# Designing a minibinder against a CDGSH-type zinc-finger protein

The target is a CDGSH-type zinc-finger protein from Actinomycetes, or possibly one domain of it. The binder is a helical miniprotein of 81 residues.

Target sequence: MFHPDRDEVAHYYRFQELKLGRRYQRGDTPASGPTGEAIGYDADGVHPMRPNPRLTDHPEGHPIRVAQEEFNHTYCAVLHLLEQAFNGSPRMLAVATGTMYALKAQATALMQMPEDDGRTAGPTFDYVAPSSRRWAVGETQRVAVLPNGPYVVYGRVPLRRKLKIVSENNDSLTWQSGLEIETEDTYALCRCGQSGSKPFCDGTHAVVGFDGKEASLMPPYRELQHVHDAVDISAQRVGELCIHAAFCIGRTRPIAKMLADTGDSDVRSDVMGRIDHCPSGSYSYALSRGGESIEPDLPRAISVLEEEDGQASALWITGGLPVHRADGQSLETRNRVTLCRCGHSANKPLCDGTHREIKFSEQ

Starting binder: MSEKNDISEEIQKKIDYINKLIEKKFDDDDDDPNIKYYQEILRILIENIEKSNDLEEIVEYLIQLLGVYAELLVDKAYKEL

Computed backbone of the complex, before any changes:
């Protein structure tokens, strides 16, 4: 019973207008400005943000404003369908909801970028490709940390760059994927931070005497986690895994405050989506305390991360790819792992965010 | 295979509505190669949705469809600028 001129559709749009900060009614001018300010919402997903400059700078009927409105309309129709369709499948609802939030963030970024900006031209939505192919090779896909040396990647694991995209308020929104980087079936990634051929190892670690001594193996995530119960969601966090990607922190409302309002399904889905973007999995969630941890369905791949300004960041290991430490132990197999590539983490081989402090450079 | 694979009339109406929203943006007379490409991908996704009886499969197609739809809308908008 979903039709644009039905009462159900009007109720649905009113709900989305409050979430998106829209105040349009047929024939109305926005209450606080002549150009439709309040198109947008804060990082909590509930209240109007400072207006999106591209949307508020465009008069009613401008092609970009129309494109955003048409996308949002169809997005909301699909979100409503997902909630109805997956009512009996909480894992699928959580994965689909996180994917929908990622698509909305990417569409917003695409519509905010100048036409000639190559960074957003023809992006792929890797986040929506949940099935990673297991390579049918004679060797299991894995990463081995070499003593005082690189990461060696076995089994033809896909490699690409990913750029962090932020809002005009510098809130982290999503990851934009670059093209796949050509590799051999087995390849080596720089860990020392000094390769002349980054992200690949070129042997410089030996020349500079890279000290790759690993930190003690962390206990399992479940033993370290701090749990916060909320309505219909339980969030978990292990601070030792944080790399400061900042999807969990908005300028006005962090996840910790949003958890007070998760009885509202839009707030809860925003929390889920922001947790799903955390590259280290420092945050995770379950639908109830002690329940199964819900994570995004990520491909078995390696991503070379970049900060929003193009500064070099960590390696993002996804899809349950095993990581074997130089000391002969294995990291806990997790869907999301971030590895140091700057050479300076105090939690090697894991990233701890030090790359940001030292202004680690691809050069 | 029980009613869990059957699409309720209410859900099917919502799927059809979504497909119609997207199809309204098609312009078969547009010669722009990117617009033609996105329209062809969307048409294939809509056909796959229409043929499927598996709600999880339909949802996966709808998610892909949203991504391509965003690309179509942006390219059409910039063409009008």
């Amino acid at each position: 019973m979903f039709h644009p001129d039905r009462d159900e559709v009007a109720h649905y749009y009113r709900f989305q207008e409050l979430k998106l900060g829209r105040r349009y009614q047929r024939g109305d001018t926005p209450a606080s400005g002549p150009t439709g300010e309040a198109i947008g919402y804060d990082a909590d997903g509930v209240h109007p943000m400072r207006p999106n400059p591209r949307l508020t700078d465009h008069p009613e009927g401008h092609p970009i404003r129309v494109a955003q409105e048409e996308f949002n309309h169809t997005y909301c129709a699909v979100l409503h369908l997902l909630e109805q369709a997956f009512n009996g499948s909480p894992r699928m609802l959580a994965v689909a909801t996180g994917t929908m939030y990622a698509l909305k963030a990417q569409a917003t970024a695409l519509m905010q970028m100048p036409e000639d900006d190559g960074r957003t031209a023809g992006p792929t939505f890797d986040y929506v490709a949940p099935s990673s192919r297991r390579w049918a090779v004679g060797e299991t896909q894995r990463v081995a940390v070499l003593p005082n040396g690189p990461y060696v990647v076995y089994g033809r694991v896909p490699l690409r760059r990913k750029l962090k995209i932020v809002s005009e308020n510098n809130d982290s929104l999503t990851w934009q994927s670059g093209l796949e980087i050509e590799t051999e079936d087995t390849y080596a990634l720089c860990r020392c931070g000094q390769s002349g051929s980054k992200p690949f190892c070129d042997g410089t670690h030996a020349v500079v005497g890279f000290d790759g001594k690993e930190a003690s193996l962390m206990p399992p995530y479940r033993e370290l986690q701090h749990v916060h119960d909320a309505v219909d969601i339980s969030a978990q966090r292990v601070g030792e895994l944080c790399i400061h990607a900042a999807f969990c922190i908005g300028r006005t409302r962090p996840i910790a405050k949003m958890l007070a309002d998760t009885g509202d399904s839009d707030v809860r889905s925003d929390v889920m989506g922001r947790i799903d973007h955390c590259p280290s999995g420092s945050y995770s969630y379950a639908l109830s305390r002690g329940g199964e941890s819900i994570e995004p369905d990520l491909p078995r791949a390696i991503s070379v991360l970049e900060e929003e300004d193009g500064q070099a960041s960590a390696l993002w290991i996804t899809g349950g790819l095993p990581v074997h430490r130089a000391d002969g132990q294995s990291l806990e197999t997790r869907n999301r792992v971030t590895l140091c590539r700057c050479g300076h983490s105090a939690n090697k081989p894991l990233c701890d965010g030090t790359h940001r402090e030292i202004k680690f450079s691809e050069q | 295979m029980s009613e869990k694979n059957d699409i309720s009339e209410e859900i099917q109406k919502k799927i059809d509505y979504i497909n119609k929203l997207i199809e309204k943006k098609f312009d078969d007379d547009d010669d722009d190669p990117n617009i033609k490409y996105y329209q062809e991908i969307l048409r294939i996704l809509i056909e796959n949705i229409e043929k499927s009886n598996d709600l999880e499969e339909i949802v996966e197609y709808l998610i892909q469809l949203l991504g391509v739809y965003a690309e179509l809308l942006v390219d059409k908008a910039y063409k009008e600028l």

The site is a largely hydrophobic, helical surface bordered by loops. Binder helix 1 lies along the target's H73 to Q84, while helix 3 runs from the target's F86, across F71, to P63. All structures and outcomes here are computed predictions, and none has been measured.

## Round 1: I63F

The I63F variant is predicted to bind more tightly than the starting design. In helix 3, I63 rests against the target's T99 and L103. Phenylalanine keeps these partners and also reaches L82, A96 and M100, with a shift in pose. The larger ring probably fills a hydrophobic hollow that isoleucine leaves partly empty. This variant becomes the current lead.

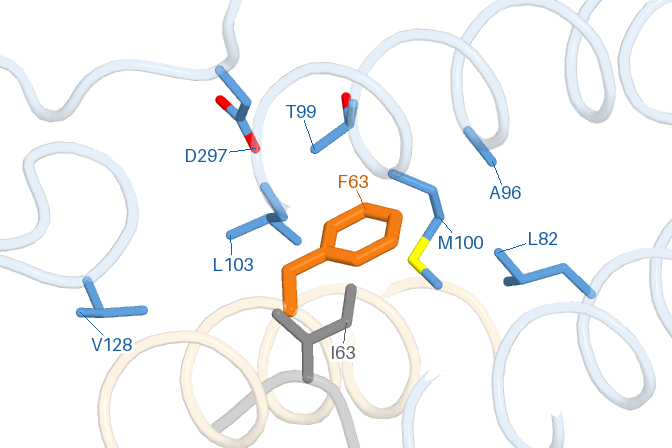
I63F beside target L82, A96, T99, M100 and L103, with the old side chain in gray, the new one in orange and target residues in blue. Only one of the repeated predictions is pictured each time, with dashes for its possible hydrogen bonds; only those that persist from model to model count as bonds in the text.

## Round 2: E56S and E60K

The E56S and E60K changes together seem to do little for predicted binding. In helix 3, E56 touches the target's M92, and E60 sits near the like-charged D297. Neither replacement makes a lasting contact. Any relief of repulsion may be offset by lost packing, or both may be unimportant. Neither edit is kept.

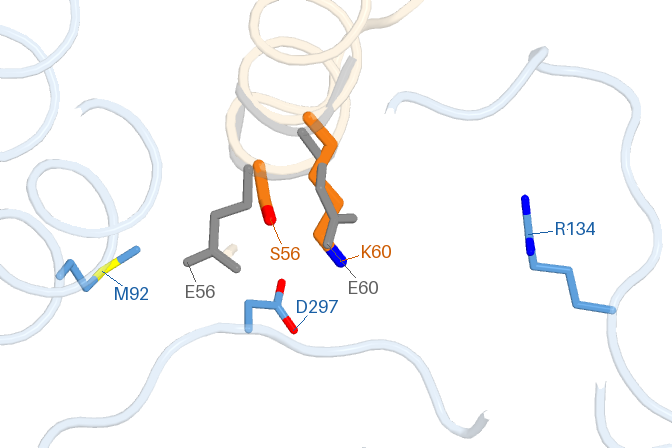
E56S and E60K with target M92, R134 and D297.

## Round 3: A70F

With A70F, the design underperforms the current lead in prediction. A70, in helix 3, lies against the target's F71. Phenylalanine adds A107, L110 and M111, but binder I11 loses target L81 and binder E71 loses target L110. The ring may gain its contacts at the expense of the surrounding fit. Alanine stays.

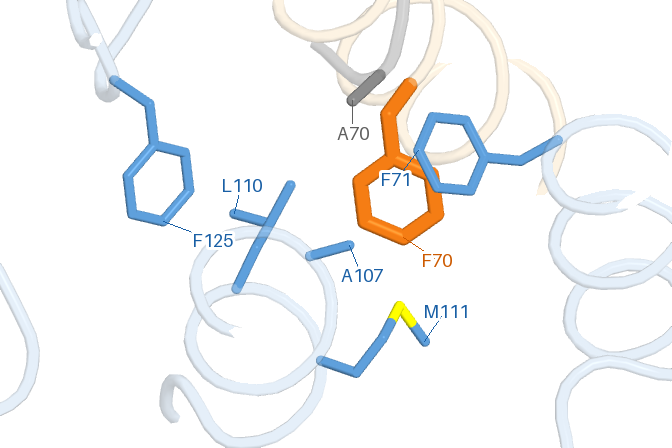
A70F among target F71, A107, L110 and M111.

## Round 4: A77I

A77I is expected to bind far more loosely than the current lead. Near the end of helix 3, A77 nestles against the target's P63 and I64. The variant adopts a different pose, with I77 against the target's V9. A branched side chain apparently does not fit the original space, and the edit is dropped.

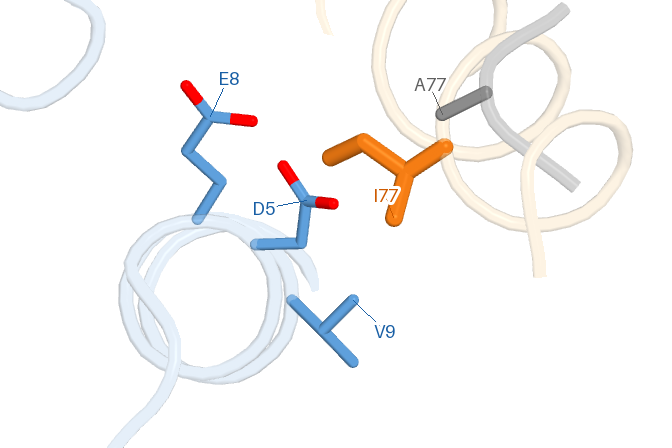
A77I with target D5, E8 and V9, the old binder laid onto the new pose.

## Round 5: L62I and A77E

The L62I and A77E variant is modelled to bind much worse. In the current lead, these helix 3 residues meet the target's L81 and its P63 and I64, respectively. The variant has no reliable pose. A larger, charged residue at the snug position 77 is a plausible cause, but altered branching at 62 may contribute. Both edits are discarded.

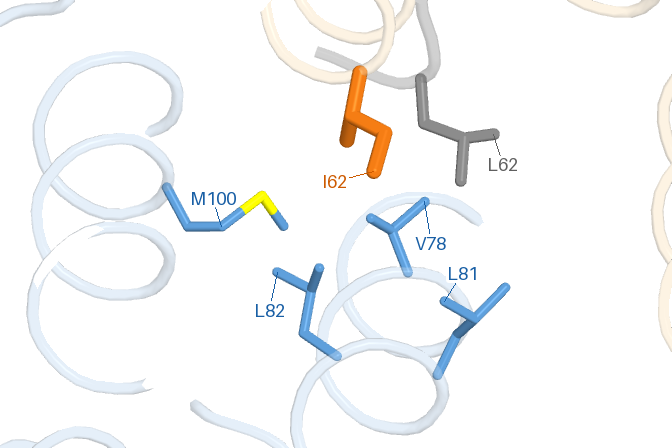
L62I near target V78, L81, L82 and M100, the variant laid onto the earlier design's pose.

## Round 6: G67D

The G67D change seems to hurt predicted binding badly. G67, in helix 3, only grazes the target's L103 and F125, and with aspartate no convincing complex emerges. Glycine probably lets the helix approach a nonpolar surface where a carboxylate would be crowded and cut off from water. Glycine remains.

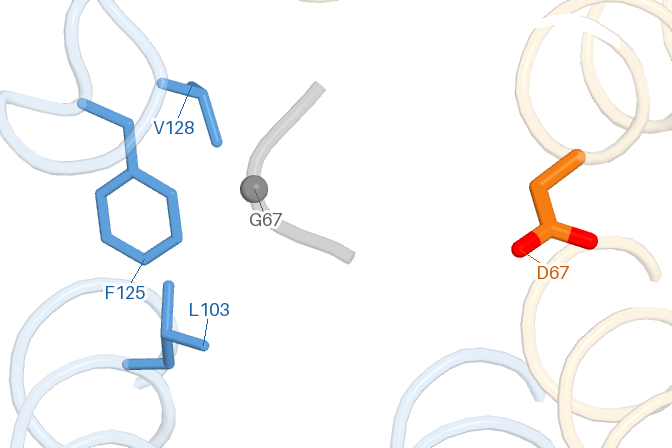
G67D near target L103, F125 and V128, the variant laid onto the earlier design's pose.

## Round 7: A70H

A70H falls far below the current lead in predicted binding. Histidine keeps alanine's contact with the target's F71, reaches A107 and M111, and hydrogen-bonds to the A107 backbone. Yet the pose shifts, and binder E56 and V74 lose target M92 and L110, respectively. As with phenylalanine, bulk seems to disturb the fit, and burying a polar ring may cost more still. The edit is not kept.

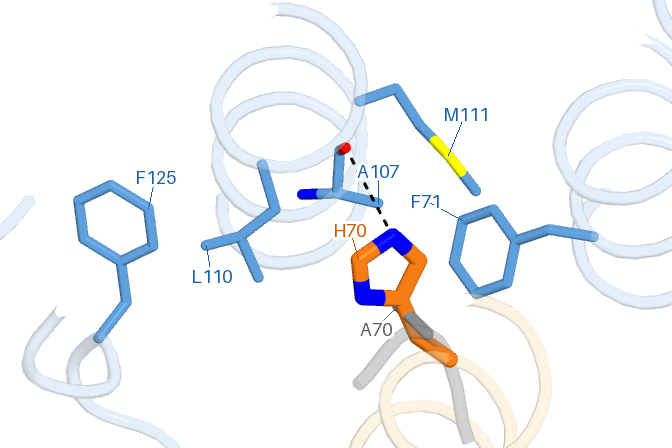
A70H among target F71, A107, L110 and M111.

## Round 8: E71I

E71I is probably indistinguishable from the current lead in computed binding. From helix 3, E71 contacts the target's L110 and T124 and hydrogen-bonds to the backbone of T124 and F125. Isoleucine merely brushes L110, and the pose shifts. Those hydrogen bonds may barely repay the cost of stripping water from glutamate. The current lead stands.

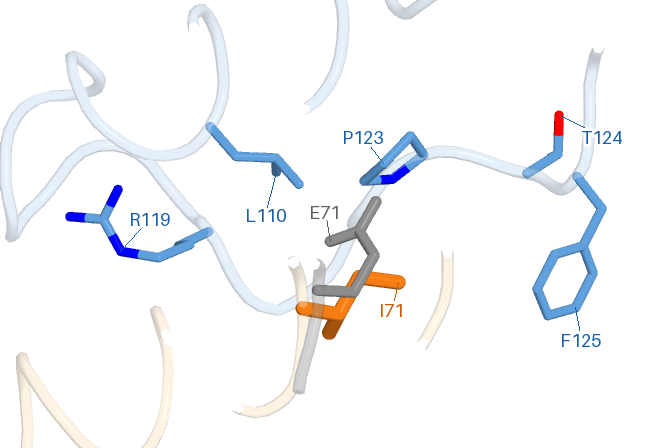
E71I with target L110, T124 and F125.

## Round 9: S8T and E71Q

The S8T and E71Q variant is predicted to bind better. Binder position 8, in a loop, has no persistent target contact with either residue. Q71 keeps the target's L110 but gives up glutamate's backbone hydrogen bonds, and binder K25 loses its packing against target E70. The contacts do not explain the gain, and neither edit can be credited alone. Both pass into the current lead.

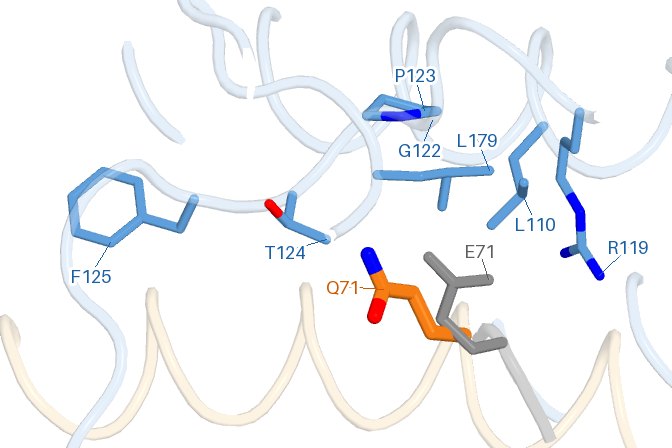
E71Q with target L110, R119, T124 and F125.

## Round 10: I11R and A77S

The I11R and A77S changes seem to weaken predicted binding sharply. I11, in helix 1, covers the target's L81, Q84 and A85, while A77 meets P63 and I64. The variant finds no dependable pose. Both edits put polar groups into mostly nonpolar contacts, so either could be responsible. Neither is retained.

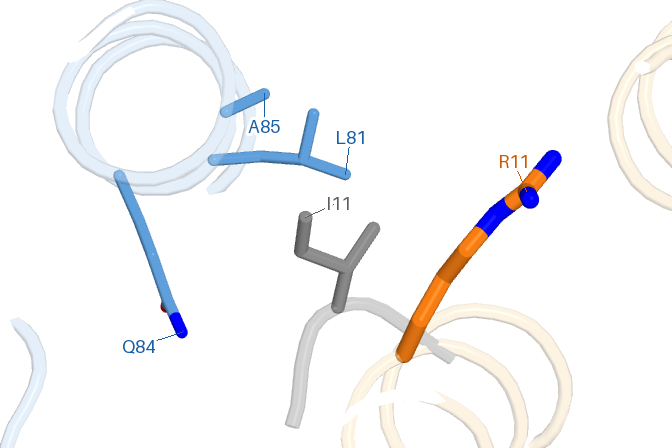
I11R near target L81, Q84 and A85, the variant laid onto the earlier design's pose.

## Round 11: F63V and V74F

Together, F63V and V74F leave the design far behind the current lead in prediction. Valine at 63 retains only the target's T99. Farther along helix 3, V74 contacts the target's L110 and M111; phenylalanine keeps L110 and trades M111 for A67, Q68, F71 and A107 as the pose shifts. Emptying the hollow at 63 would fit round 1, though crowding at 74 may also matter. Both edits are dropped.

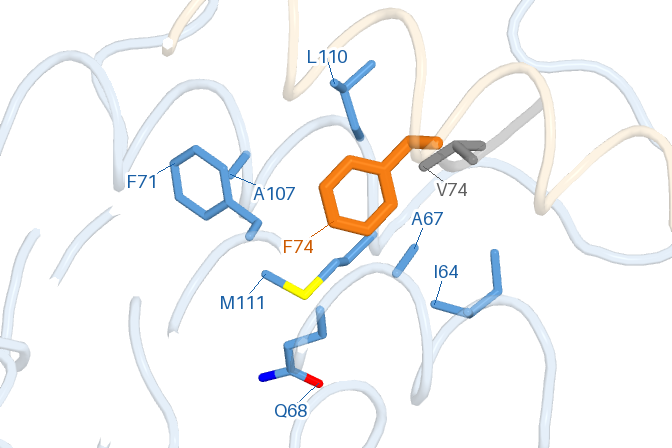
V74F among target A67, Q68, F71, A107, L110 and M111.

## Round 12: L45A and L55Q

The pair L45A and L55Q is expected to bind much more loosely. L45, in helix 2, has no stable target contact, whereas L55, in helix 3, rests on the target's A85. No trustworthy pose results. Alanine may weaken the binder's own core, or glutamine may spoil a nonpolar contact. Both leucines stay.

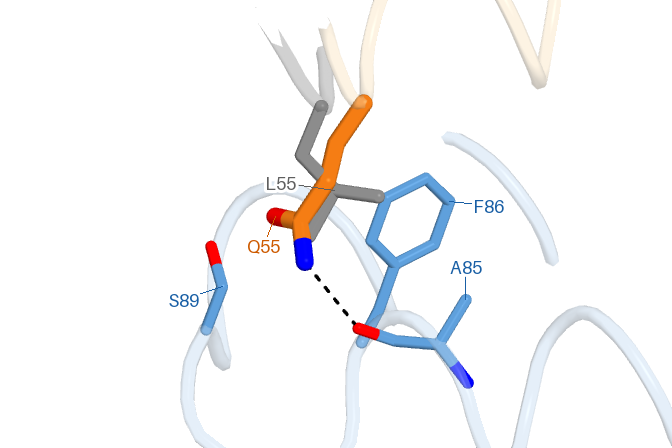
L55Q with target A85, F86 and S89.

## Round 13: K14P and E56D

The K14P and E56D variant is computed to bind far worse. K14, in helix 1, lies across the target's L81 and Q84, and proline keeps only L81. Binder residue 56 hardly touches target M92 in either form. The pose shifts, with binder I11 and L55 losing target A85, and binder I22 losing target T74. Helix distortion by proline is the likelier cause, though it is not tested alone. The current lead is unchanged.

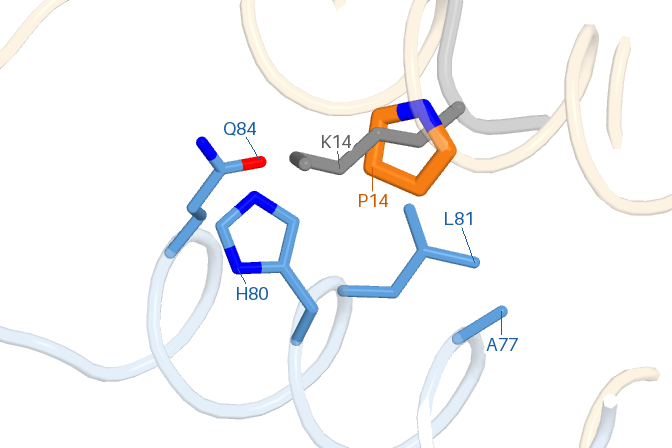
K14P with target A77, H80, L81 and Q84.

## Round 14: L66W

The L66W change seems to damage predicted binding severely. L66, midway along helix 3, is enclosed by the target's F71, T74, Y75, V78 and M100. With tryptophan, no credible pose is found. This pocket is probably already filled by leucine, which is retained.

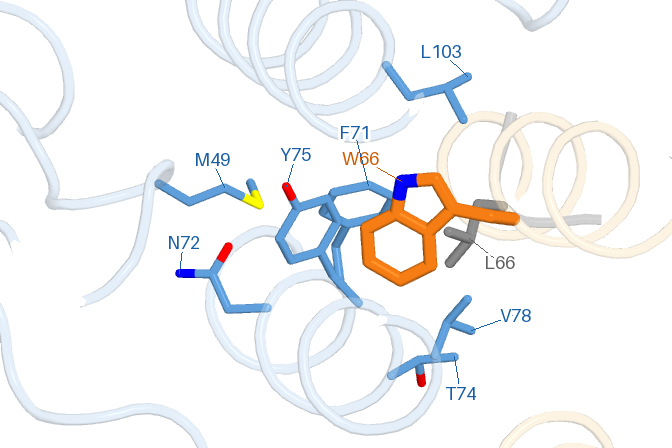
L66W near target F71, T74, Y75 and V78, the variant laid onto the earlier design's pose.

## Round 15: L73V

L73V trails the current lead in predicted binding. L73, in helix 3, spans the target's A67, E70 and F71, whereas valine reaches only A67. The shorter side chain probably leaves this patch poorly covered, and valine is also less suited to a helix. Leucine stays.

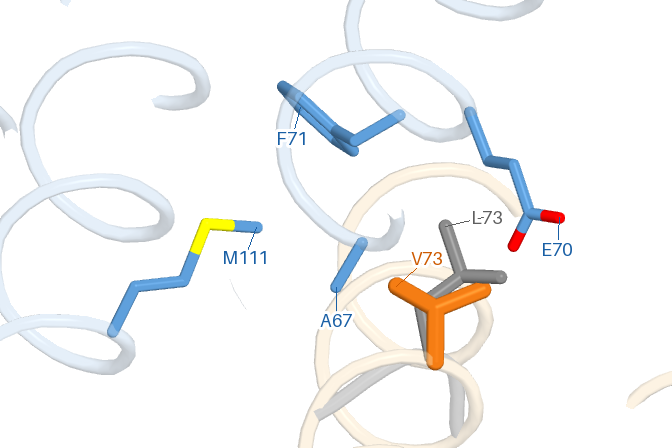
L73V with target A67, E70 and F71, the old binder laid onto the new pose.

## Round 16: Y69R

Y69R is probably looser than the current lead, by prediction. Y69, in helix 3, lies against the target's F71 and T74. Arginine keeps T74, adds a hydrogen bond to it and forms a salt bridge with E70, but loses F71 as the pose shifts. The new polar bonds apparently fail to replace the aromatic packing. The edit is not adopted.

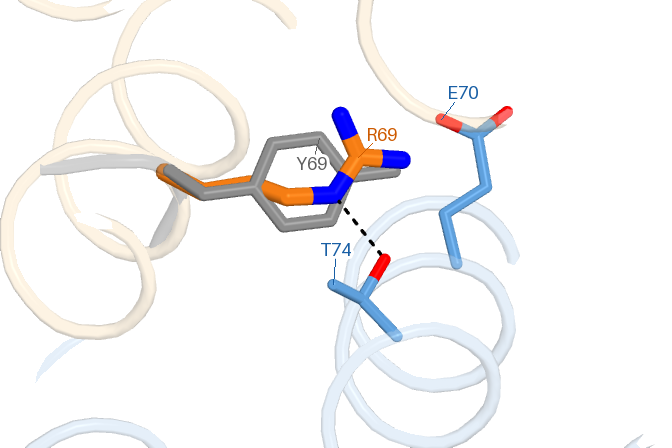
Y69R with target E70 and T74, the old binder laid onto the new pose.

## The final design

The best design is that of round 9, carrying S8T, I63F and E71Q. It has a confidently modelled interface and is predicted to bind far better than the start.

Final binder: MSEKNDITEEIQKKIDYINKLIEKKFDDDDDDPNIKYYQEILRILIENIEKSNDLEEIVEYLFQLLGVYAQLLVDKAYKEL

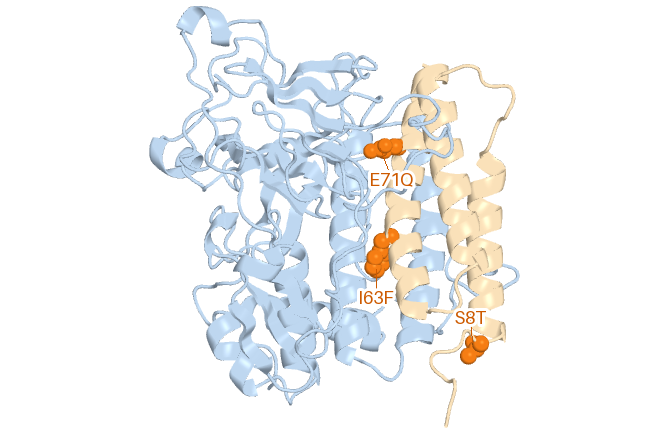
The whole final complex, with the target in pale blue, the binder in pale orange and side chains that differ from the start as orange spheres.

## What this target wants from a binder

The predictions favor a hydrophobic face on helix 3, sized position by position. Binder position 63 suits phenylalanine, which reaches the hollow around target L82, M100 and L103. Leucine fits at 66 and 73, and tyrosine at 69, all contacting target F71. The close approaches favor small residues: glycine at 67 and alanine at 70 and 77.

Binder I11, L55, L62 and V74 supply further nonpolar contacts, although they are edited only in pairs, while I18, L21 and I22 line helix 1 untested. Glutamine at 71 with threonine at 8 is favored as a combination.

The predictions discourage extra bulk at 66, 70 and 77, aspartate at 67, a shorter side chain at 73 and probably proline within helix 1. A new hydrogen bond or salt bridge appears to be a poor trade when it disturbs the hydrophobic fit.